# Fitting a minibinder to a mixed surface on HypA

How can a small protein cover a patch where oily side chains lie among charges and exposed backbone? Nonpolar groups benefit from being shielded from water, while polar groups need either water or a partner. This site on hydrogenase maturation factor HypA, from a Thermoprotei archaeon, makes both demands at once.

Target sequence: MIIFIYFFTHCDSVHEWSLAEGIYQAILEFAKNHDVKKVLEVEIKVGELMQLDLDLMKEAILMLAQGSVMEEAEIKLTVEKAAFSCEKCGHEWNFEVAKKEIEQRVSKDKLIKDDSGSLDLPLHYIPGLVYALATCPKCGSSNILVVRGRDIKIQKITVEK

Starting 90-residue minibinder: MEELIAEIKHFFRAMKKGDSDMNMEELAESLQFYLMLKLGADVLDVELDGDKMEVTFLKDGKEYKVKYDRKSGILILEDDDEEIEVDVNQ

Modelled complex:
Amino acid sequence: MIIFIYFFTHCDSVHEWSLAEGIYQAILEFAKNHDVKKVLEVEIKVGELMQLDLDLMKEAILMLAQGSVMEEAEIKLTVEKAAFSCEKCGHEWNFEVAKKEIEQRVSKDKLIKDDSGSLDLPLHYIPGLVYALATCPKCGSSNILVVRGRDIKIQKITVEK
Amino acid sequence: MEELIAEIKHFFRAMKKGDSDMNMEELAESLQFYLMLKLGADVLDVELDGDKMEVTFLKDGKEYKVKYDRKSGILILEDDDEEIEVDVNQ
Repeated sequence: MIIFIYFFTHCDSVHEWSLAEGIYQAILEFAKNHDVKKVLEVEIKVGELMQLDLDLMKEAILMLAQGSVMEEAEIKLTVEKAAFSCEKCGHEWNFEVAKKEIEQRVSKDKLIKDDSGSLDLPLHYIPGLVYALATCPKCGSSNILVVRGRDIKIQKITVEK
Repeated sequence: MEELIAEIKHFFRAMKKGDSDMNMEELAESLQFYLMLKLGADVLDVELDGDKMEVTFLKDGKEYKVKYDRKSGILILEDDDEEIEVDVNQ
């Protein structure tokens, strides 16, 4: 028997272990409140901008799950693509567009290219830097929001009651 | 110097909006990238002491030092002759 449930967890920290602990505790609390016998599967969305080591995070969750209702659960981590919006004009764009906009306005002699010859901006290391560097591609405003892609959320929990 | 400190003030306000739990080392690294990428500067030195940061950089042949105190929110930009101060939170 499979029961679908959605949870949302916000975290401003970038440490995999503290994030894994928070997720683990949220699932345990859910299992307790719903008299769950066994957790079969957990799907977790990880924001593209958080730059987490997903293998390390999965390992941390599995290690915490030892001896719990989650011990045999399948842990699925998926990436949530980033989305940006302009507070001035309401235009919305993705991370690839944001990177191209930033590249047009930064000092060309400071640009670094990856092994494929594409420009390598440090946004995947320091996701908050996008707030400082990005502007709206439609109106040029620096008043932007990251609408999604900076958070972790529990998308689905499959249980055995 | 007015335009330069306005850019650096914008950086600190934007980083606070984007990631309020960033530690000082990450914040200083982010500032170095901002100075280099947005402002075309060369970073010469970075000093961290608790909630205080000092970054020395070269821009257009001129040396500057930016000082930031995260506890107070006070940002200072100085060169050889003068300094200016703003409150990042104001």

All structures and binding outcomes here are computed predictions, not measurements. Each variant is built from, and compared with, the best design so far, called the baseline. Mutations always refer to the binder.

## The two helices and the adjoining loop

Q: What does L37Q, in the binder's second helix, do?

A: The variant is inferior by the score. Binder Leu37 nestles against target Val106, Lys110 and Pro122, and its backbone hydrogen-bonds to that of target Ser107. With glutamine, the model finds no reliable placement for the binder, suggesting that a polar amide suits these surroundings poorly. The starting design remains the baseline.

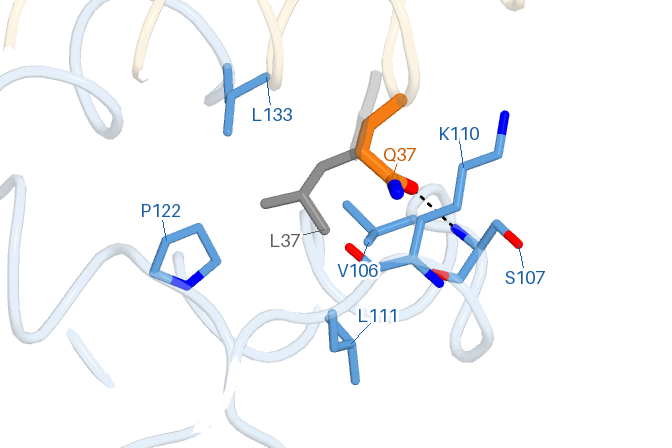
L37Q is shown near target Val106, Ser107, Lys110 and Pro122, with the old side chain gray, the new one orange and target residues blue. In every panel, a dashed line is a polar contact in that particular model; the text goes by what most predictions agree on, which may be fewer bonds.

Q: How does A14L/A41E, in the first helix and a loop, fare?

A: It is far less likely to bind, by the model, and its position becomes uncertain. Binder Ala14 rests on target Tyr131 and Ala132, while binder Ala41 only grazes target Lys110. Leucine may overfill a space suited to a methyl group, though either mutation could be responsible.

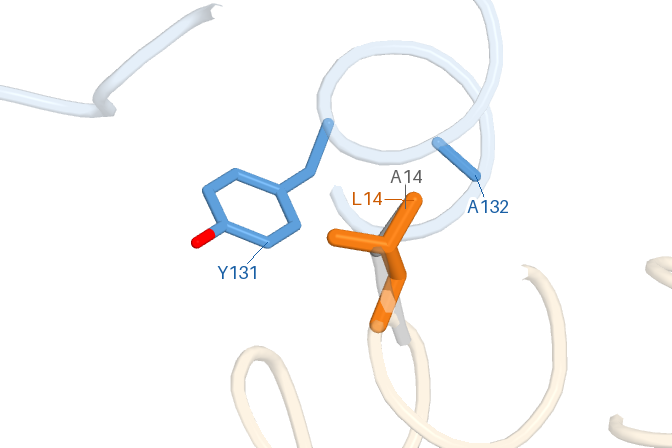
A14L is shown beside target Tyr131 and Ala132.

Q: What about K38M, near the end of the second helix?

A: This variant is superior by the score and becomes the baseline. Binder Lys38 holds a positive charge close to target Arg105. Methionine instead lies against both Arg105 and target Leu133, although binder Tyr34 loses contact with Leu133. The likely benefit is relief from repulsion, together with a flexible nonpolar chain that can pack there.

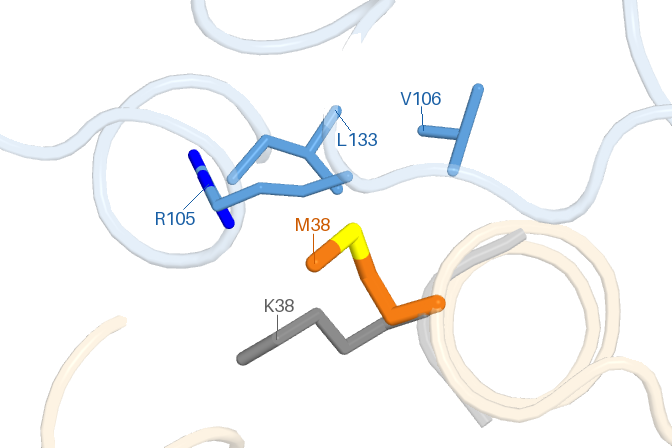
K38M is shown with target Arg105, Val106 and Leu133.

Q: With Met38 carried forward, what follows from A14L/G18P in the first helix?

A: By the score it is far inferior, and no dependable complex emerges. Binder Gly18 normally makes a backbone hydrogen bond to target Arg150. Proline could distort that helical backbone, and leucine could crowd target Tyr131 and Ala132. The two effects cannot be separated.

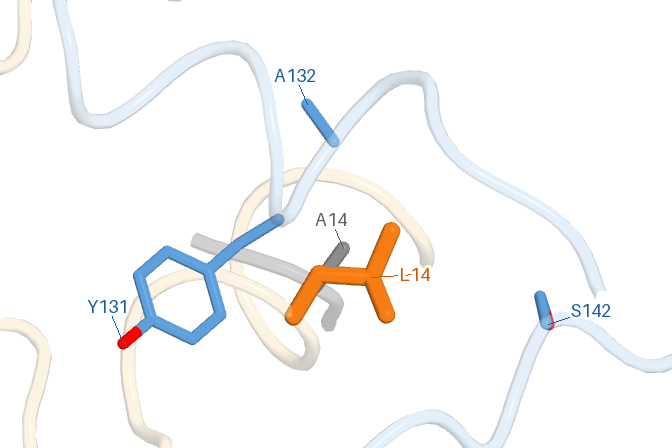
A14L is shown among target Tyr131, Ala132 and Ser142.

Q: How does H10Y/A14I/Y34D/G40Y compare?

A: The model makes it much less likely to bind and cannot place it confidently. In the baseline, binder His10 hydrogen-bonds to the backbone of target Ala132, a residue that binder Ala14 and Tyr34 also touch. The backbone of binder Gly40 bonds to target Ser107. Added bulk or a poorly hydrated aspartate might upset this arrangement.

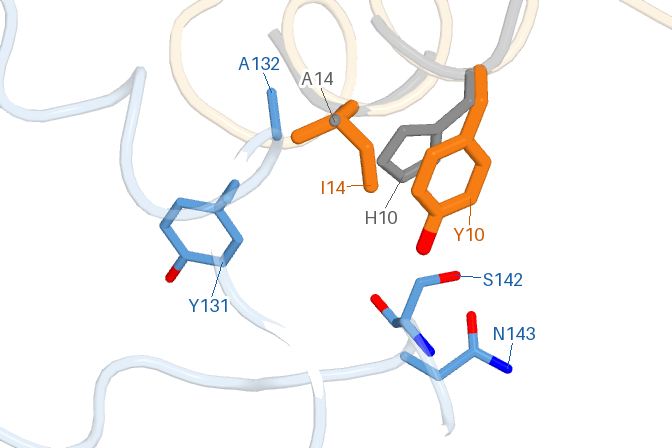
H10Y and A14I are laid onto the earlier design's pose, near target Tyr131, Ala132, Ser142 and Asn143.

Q: And F11R/G18V/M36Y/L39Y, spread over both helices?

A: It is far inferior by the score, with no trustworthy pose. Binder Phe11, Met36 and Leu39 only brush the target in the baseline, whereas Gly18 bonds to target Arg150. Branched valine may fit badly at such a close approach, but the other mutations could contribute.

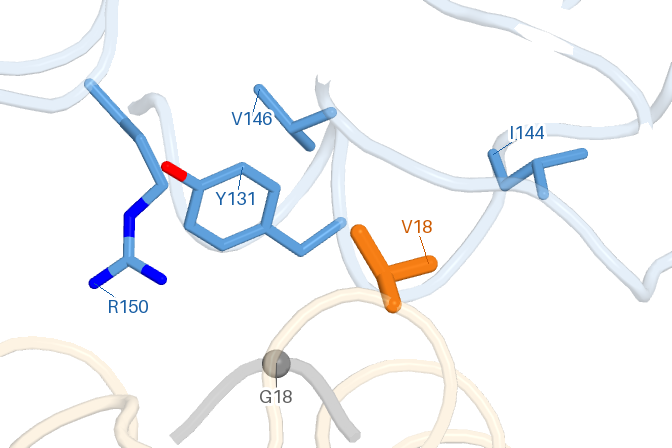
G18V is shown with target Tyr131, Ile144, Val146 and Arg150.

Q: What happens when A14E/M36E adds a glutamate to each helix?

A: Binding becomes far less likely, by the model, and the docking is unresolved. Binder Met36 lies near target Lys110, but any attraction from a glutamate there fails to rescue the pair. A plausible cost is forcing a larger, charged residue at binder position 14 against target Tyr131 and Ala132.

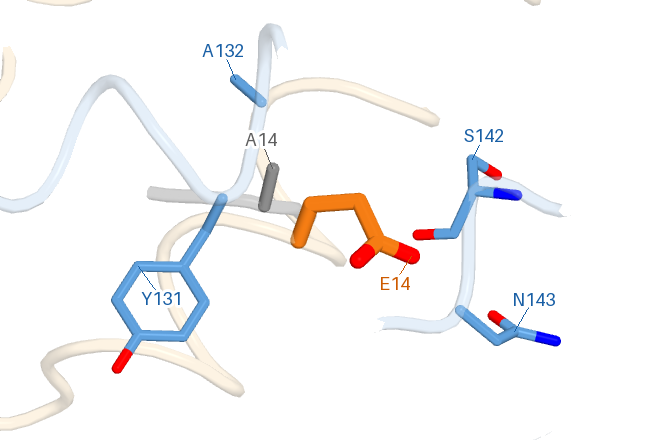
A14E is shown near target Tyr131, Ala132, Ser142 and Asn143.

## Around target Lys110 and Pro122

Q: What does aspartate do in L37D?

A: The variant is far inferior by the score. Leucine's packing gives way to a glancing contact with target Lys110, and the binder shifts. Binder His10 gains packing against target Ala132, but the bond from binder Gly40 to target Ser107 disappears, as does the salt bridge from binder Asp42 to Lys110. A nearby opposite charge seems a poor substitute for nonpolar fit.

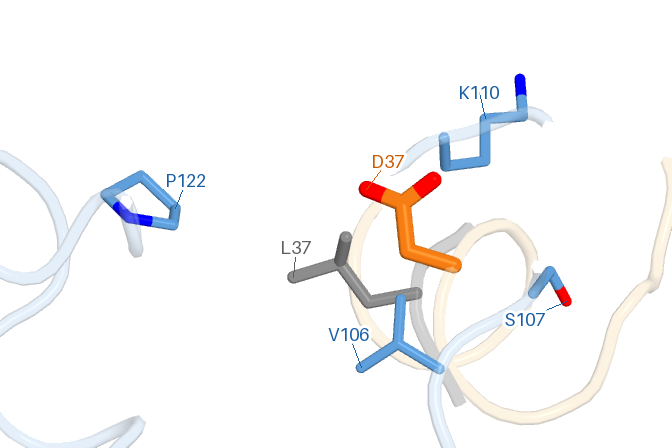
L37D is shown with target Val106, Ser107, Lys110 and Pro122.

Q: One position earlier, what is the effect of M36F?

A: It is about level by the score, so Met36 stays. Phenylalanine settles against target Lys110, which methionine only skims, but binder Leu37 loses its own contact with that lysine. One contact may simply replace another.

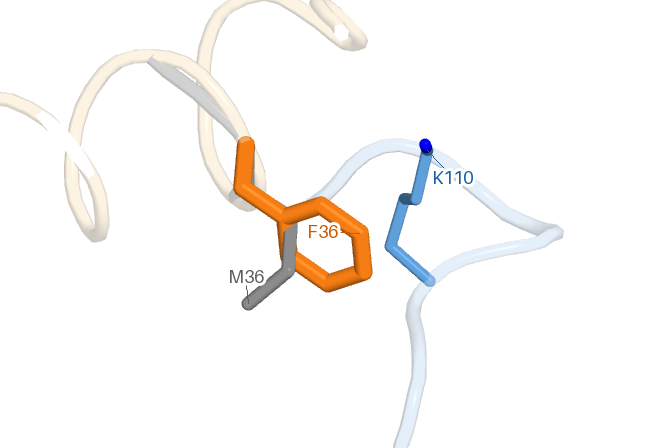
M36F is shown beside target Lys110.

Q: Where does A14V/M22Q/S30T/F33M stand?

A: It is much less likely to bind, by the model, and lacks a convincing pose. Binder Phe33 normally covers target Pro122 and Ile126, with binder Ser30 and, faintly, Met22 also meeting Ile126. Losing the aromatic ring may matter, as may putting the beta-branched residues valine and threonine into helices.

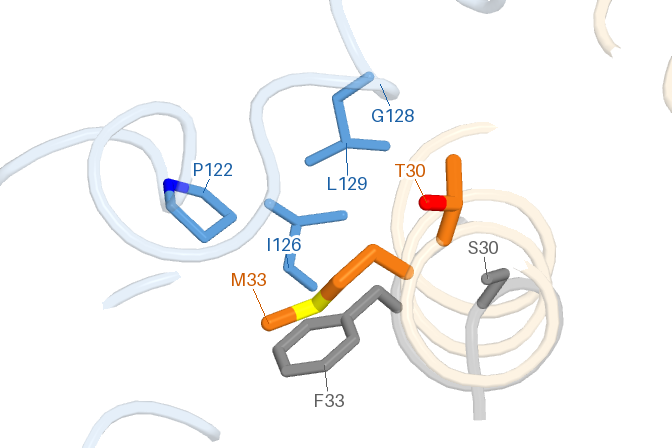
F33M and S30T are shown with target Pro122, Ile126, Gly128 and Leu129.

Q: What comes of K17I/L37Q?

A: By the score it is far inferior, and its placement is uncertain. Binder Lys17 forms a salt bridge with target Glu87, leans on target Tyr131 and hydrogen-bonds to the backbone of target Ile144. Isoleucine's side chain can make neither polar interaction, which probably compounds the loss of Leu37.

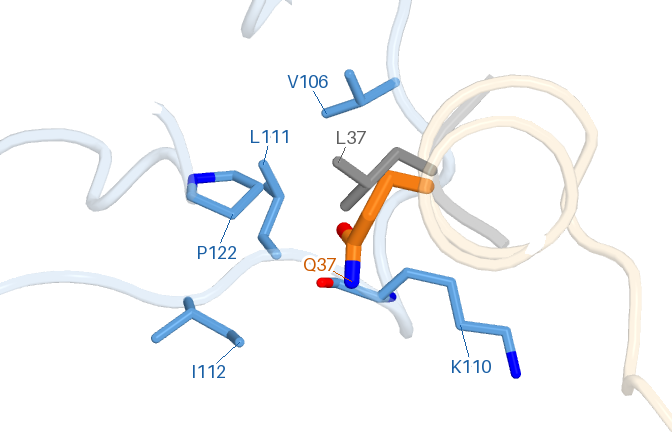
L37Q is laid onto the earlier design's pose, near target Val106, Lys110 and Pro122.

## Around target Ile126 and Gly128

Q: How do the two tyrosines of E26Y/A41Y fare?

A: The model rates this variant far less likely to bind and gives it no reliable orientation. Binder Glu26, in the second helix, has no consistent target contact, and Ala41 scarcely reaches target Lys110. These contacts do not explain the result.

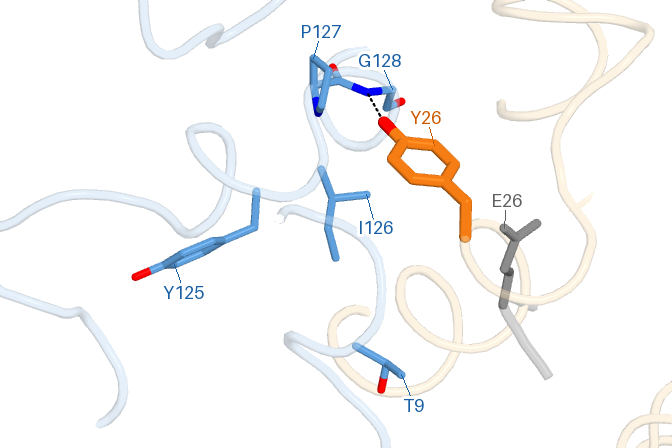
E26Y is shown near target Tyr125, Ile126, Pro127 and Gly128.

Q: What about G18A/E29M, one mutation in each helix?

A: It is more likely to bind, by the model, and both mutations enter the baseline. Binder Ala18 keeps the backbone bond to target Arg150 and adds packing against target Gly128 and Tyr131. Binder Met29 rests on target Ile126, which glutamate hardly touches. Either added nonpolar contact could help.

Elsewhere, binder Lys17 gains a hydrogen bond to target Asn143. Binder Ser30 and Phe33 lose their packing against Ile126, as Leu37 does against target Lys110.

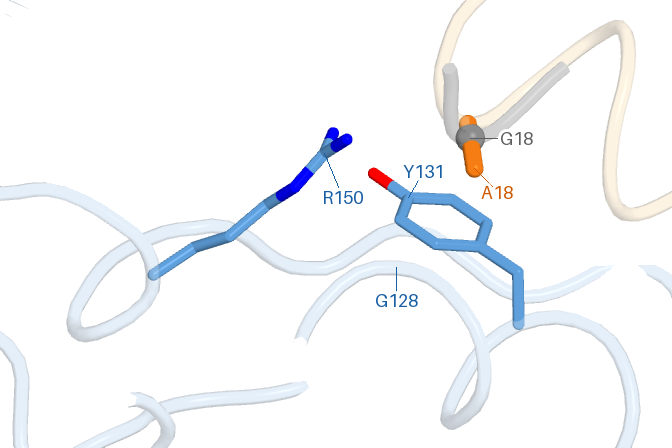
G18A is shown with target Gly128, Tyr131 and Arg150.

Q: What does E26L/S30A/F57Y/D79N do to this baseline?

A: The result is superior by the score, and all four mutations are carried forward. Binder Ala30 and Met22 now pack against target Ile126, while Leu26, like the glutamate before it, only grazes that residue. Binder positions 57 and 79 lie in strands without steady target contact. Better coverage of Ile126 and alanine's preference for helices are plausible reasons, but no mutation is isolated.

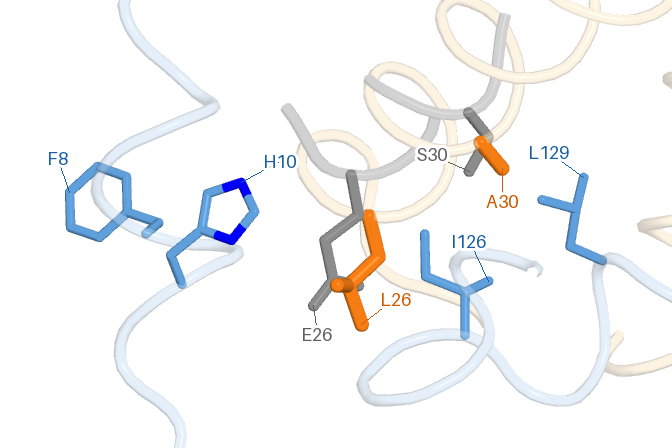
E26L and S30A are shown with target Phe8, His10, Ile126 and Leu129.

Q: What if M29E restores the original glutamate?

A: The variant is inferior by the score, so Met29 stays. Glutamate still lies against target Ile126, and binder Leu26 and Phe33 gain packing there as Met22 loses it. Because only one residue changes, this supports methionine at position 29, probably as a better chemical partner for isoleucine.

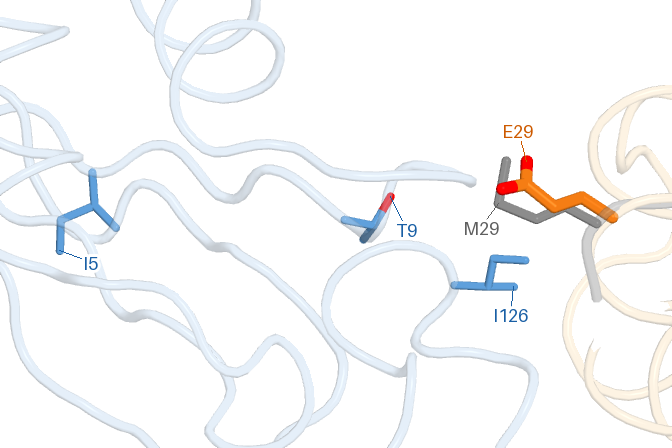
M29E is shown near target Ile5, Thr9 and Ile126.

Q: And if A18G/M29E restores both original residues?

A: It is less likely to bind, by the model. Binder Gly18 keeps its bond to target Arg150 but lacks alanine's packing. Binder Glu29 touches target Tyr125 and Ile126 and hydrogen-bonds to Tyr125, while other packing rearranges. The new bond apparently does not repay the losses. Since M29E alone is also inferior, the separate value of Ala18 remains uncertain.

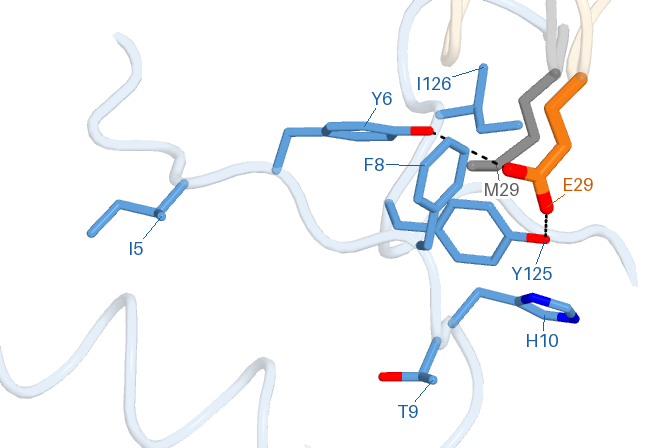
M29E is shown with target residues including Thr9, Tyr125 and Ile126.

## Around target Arg105 and Val106

Q: How does F11M/M36A/M38R/D45T compare?

A: By the score it is far inferior. Binder Arg38 retains contact with target Leu133 but returns a positive charge to the vicinity of target Arg105, and binder Gly40 loses its bond to target Ser107. Binder Ala36 still meets target Lys110, while Met11 and Thr45 have little or no target contact. Repulsion is a reasonable suspect given K38M, though the other mutations may share the blame.

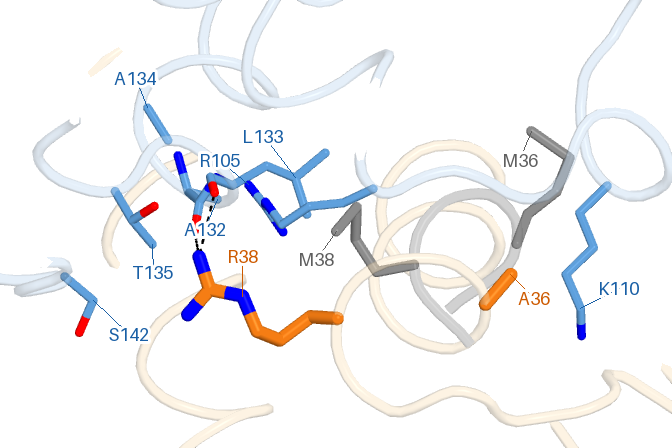
M38R and M36A are shown with target Arg105, Lys110 and Leu133.

Q: What does an aromatic ring do in L37Y?

A: The variant is less likely to bind, by the model. Tyrosine preserves the packing against target Val106 and Pro122 and the backbone bonds to target Ser107. It also reaches target Leu121 and hydrogen-bonds to the backbone of target Asp120. These contacts do not account for the decline, although accommodating a larger, more polar side chain may carry a cost.

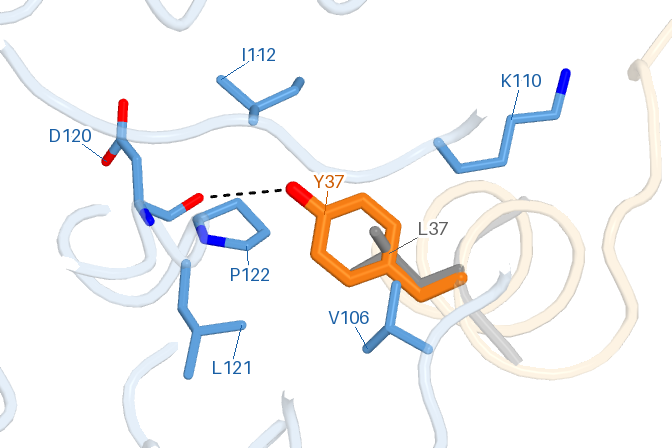
L37Y is shown among target Val106, Asp120, Leu121 and Pro122.

## The whole interface

The best design combines G18A/E26L/E29M/S30A/K38M/F57Y/D79N. It is far superior to the start by the score, and its interface is predicted with confidence.

Final sequence: MEELIAEIKHFFRAMKKADSDMNMELLAMALQFYLMLMLGADVLDVELDGDKMEVTYLKDGKEYKVKYDRKSGILILENDDEEIEVDVNQ

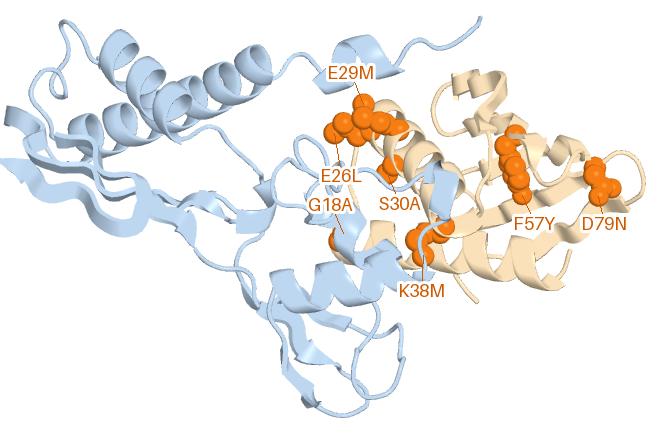
The final complex is shown with the target pale blue, the binder pale orange and side chains that differ from the start as orange spheres.

On the binder's second helix, the predictions favor nonpolar side chains of suitable size. Single mutations give the clearest support to Leu37 against target Val106 and Pro122, Met38 against target Arg105 and Leu133, and Met29 against target Ile126. Binder Ala30 and loop residue Met22 also cover Ile126, while Phe33 lies on target Pro122 and Leu129.

On the first helix, they favor small residues at positions 14 and 18, facing target Tyr131, and Lys17 paired with target Glu87, although this evidence comes from combined mutations. The favored design also keeps polar links from binder His10, Gly40 and Asp42 to target Ala132, Ser107 and Lys110, respectively.

The predictions argue against positive charge at binder position 38, glutamate at 29, and glutamine, aspartate or tyrosine at 37. More tentatively, they discourage side chains larger than alanine at 14 and 18.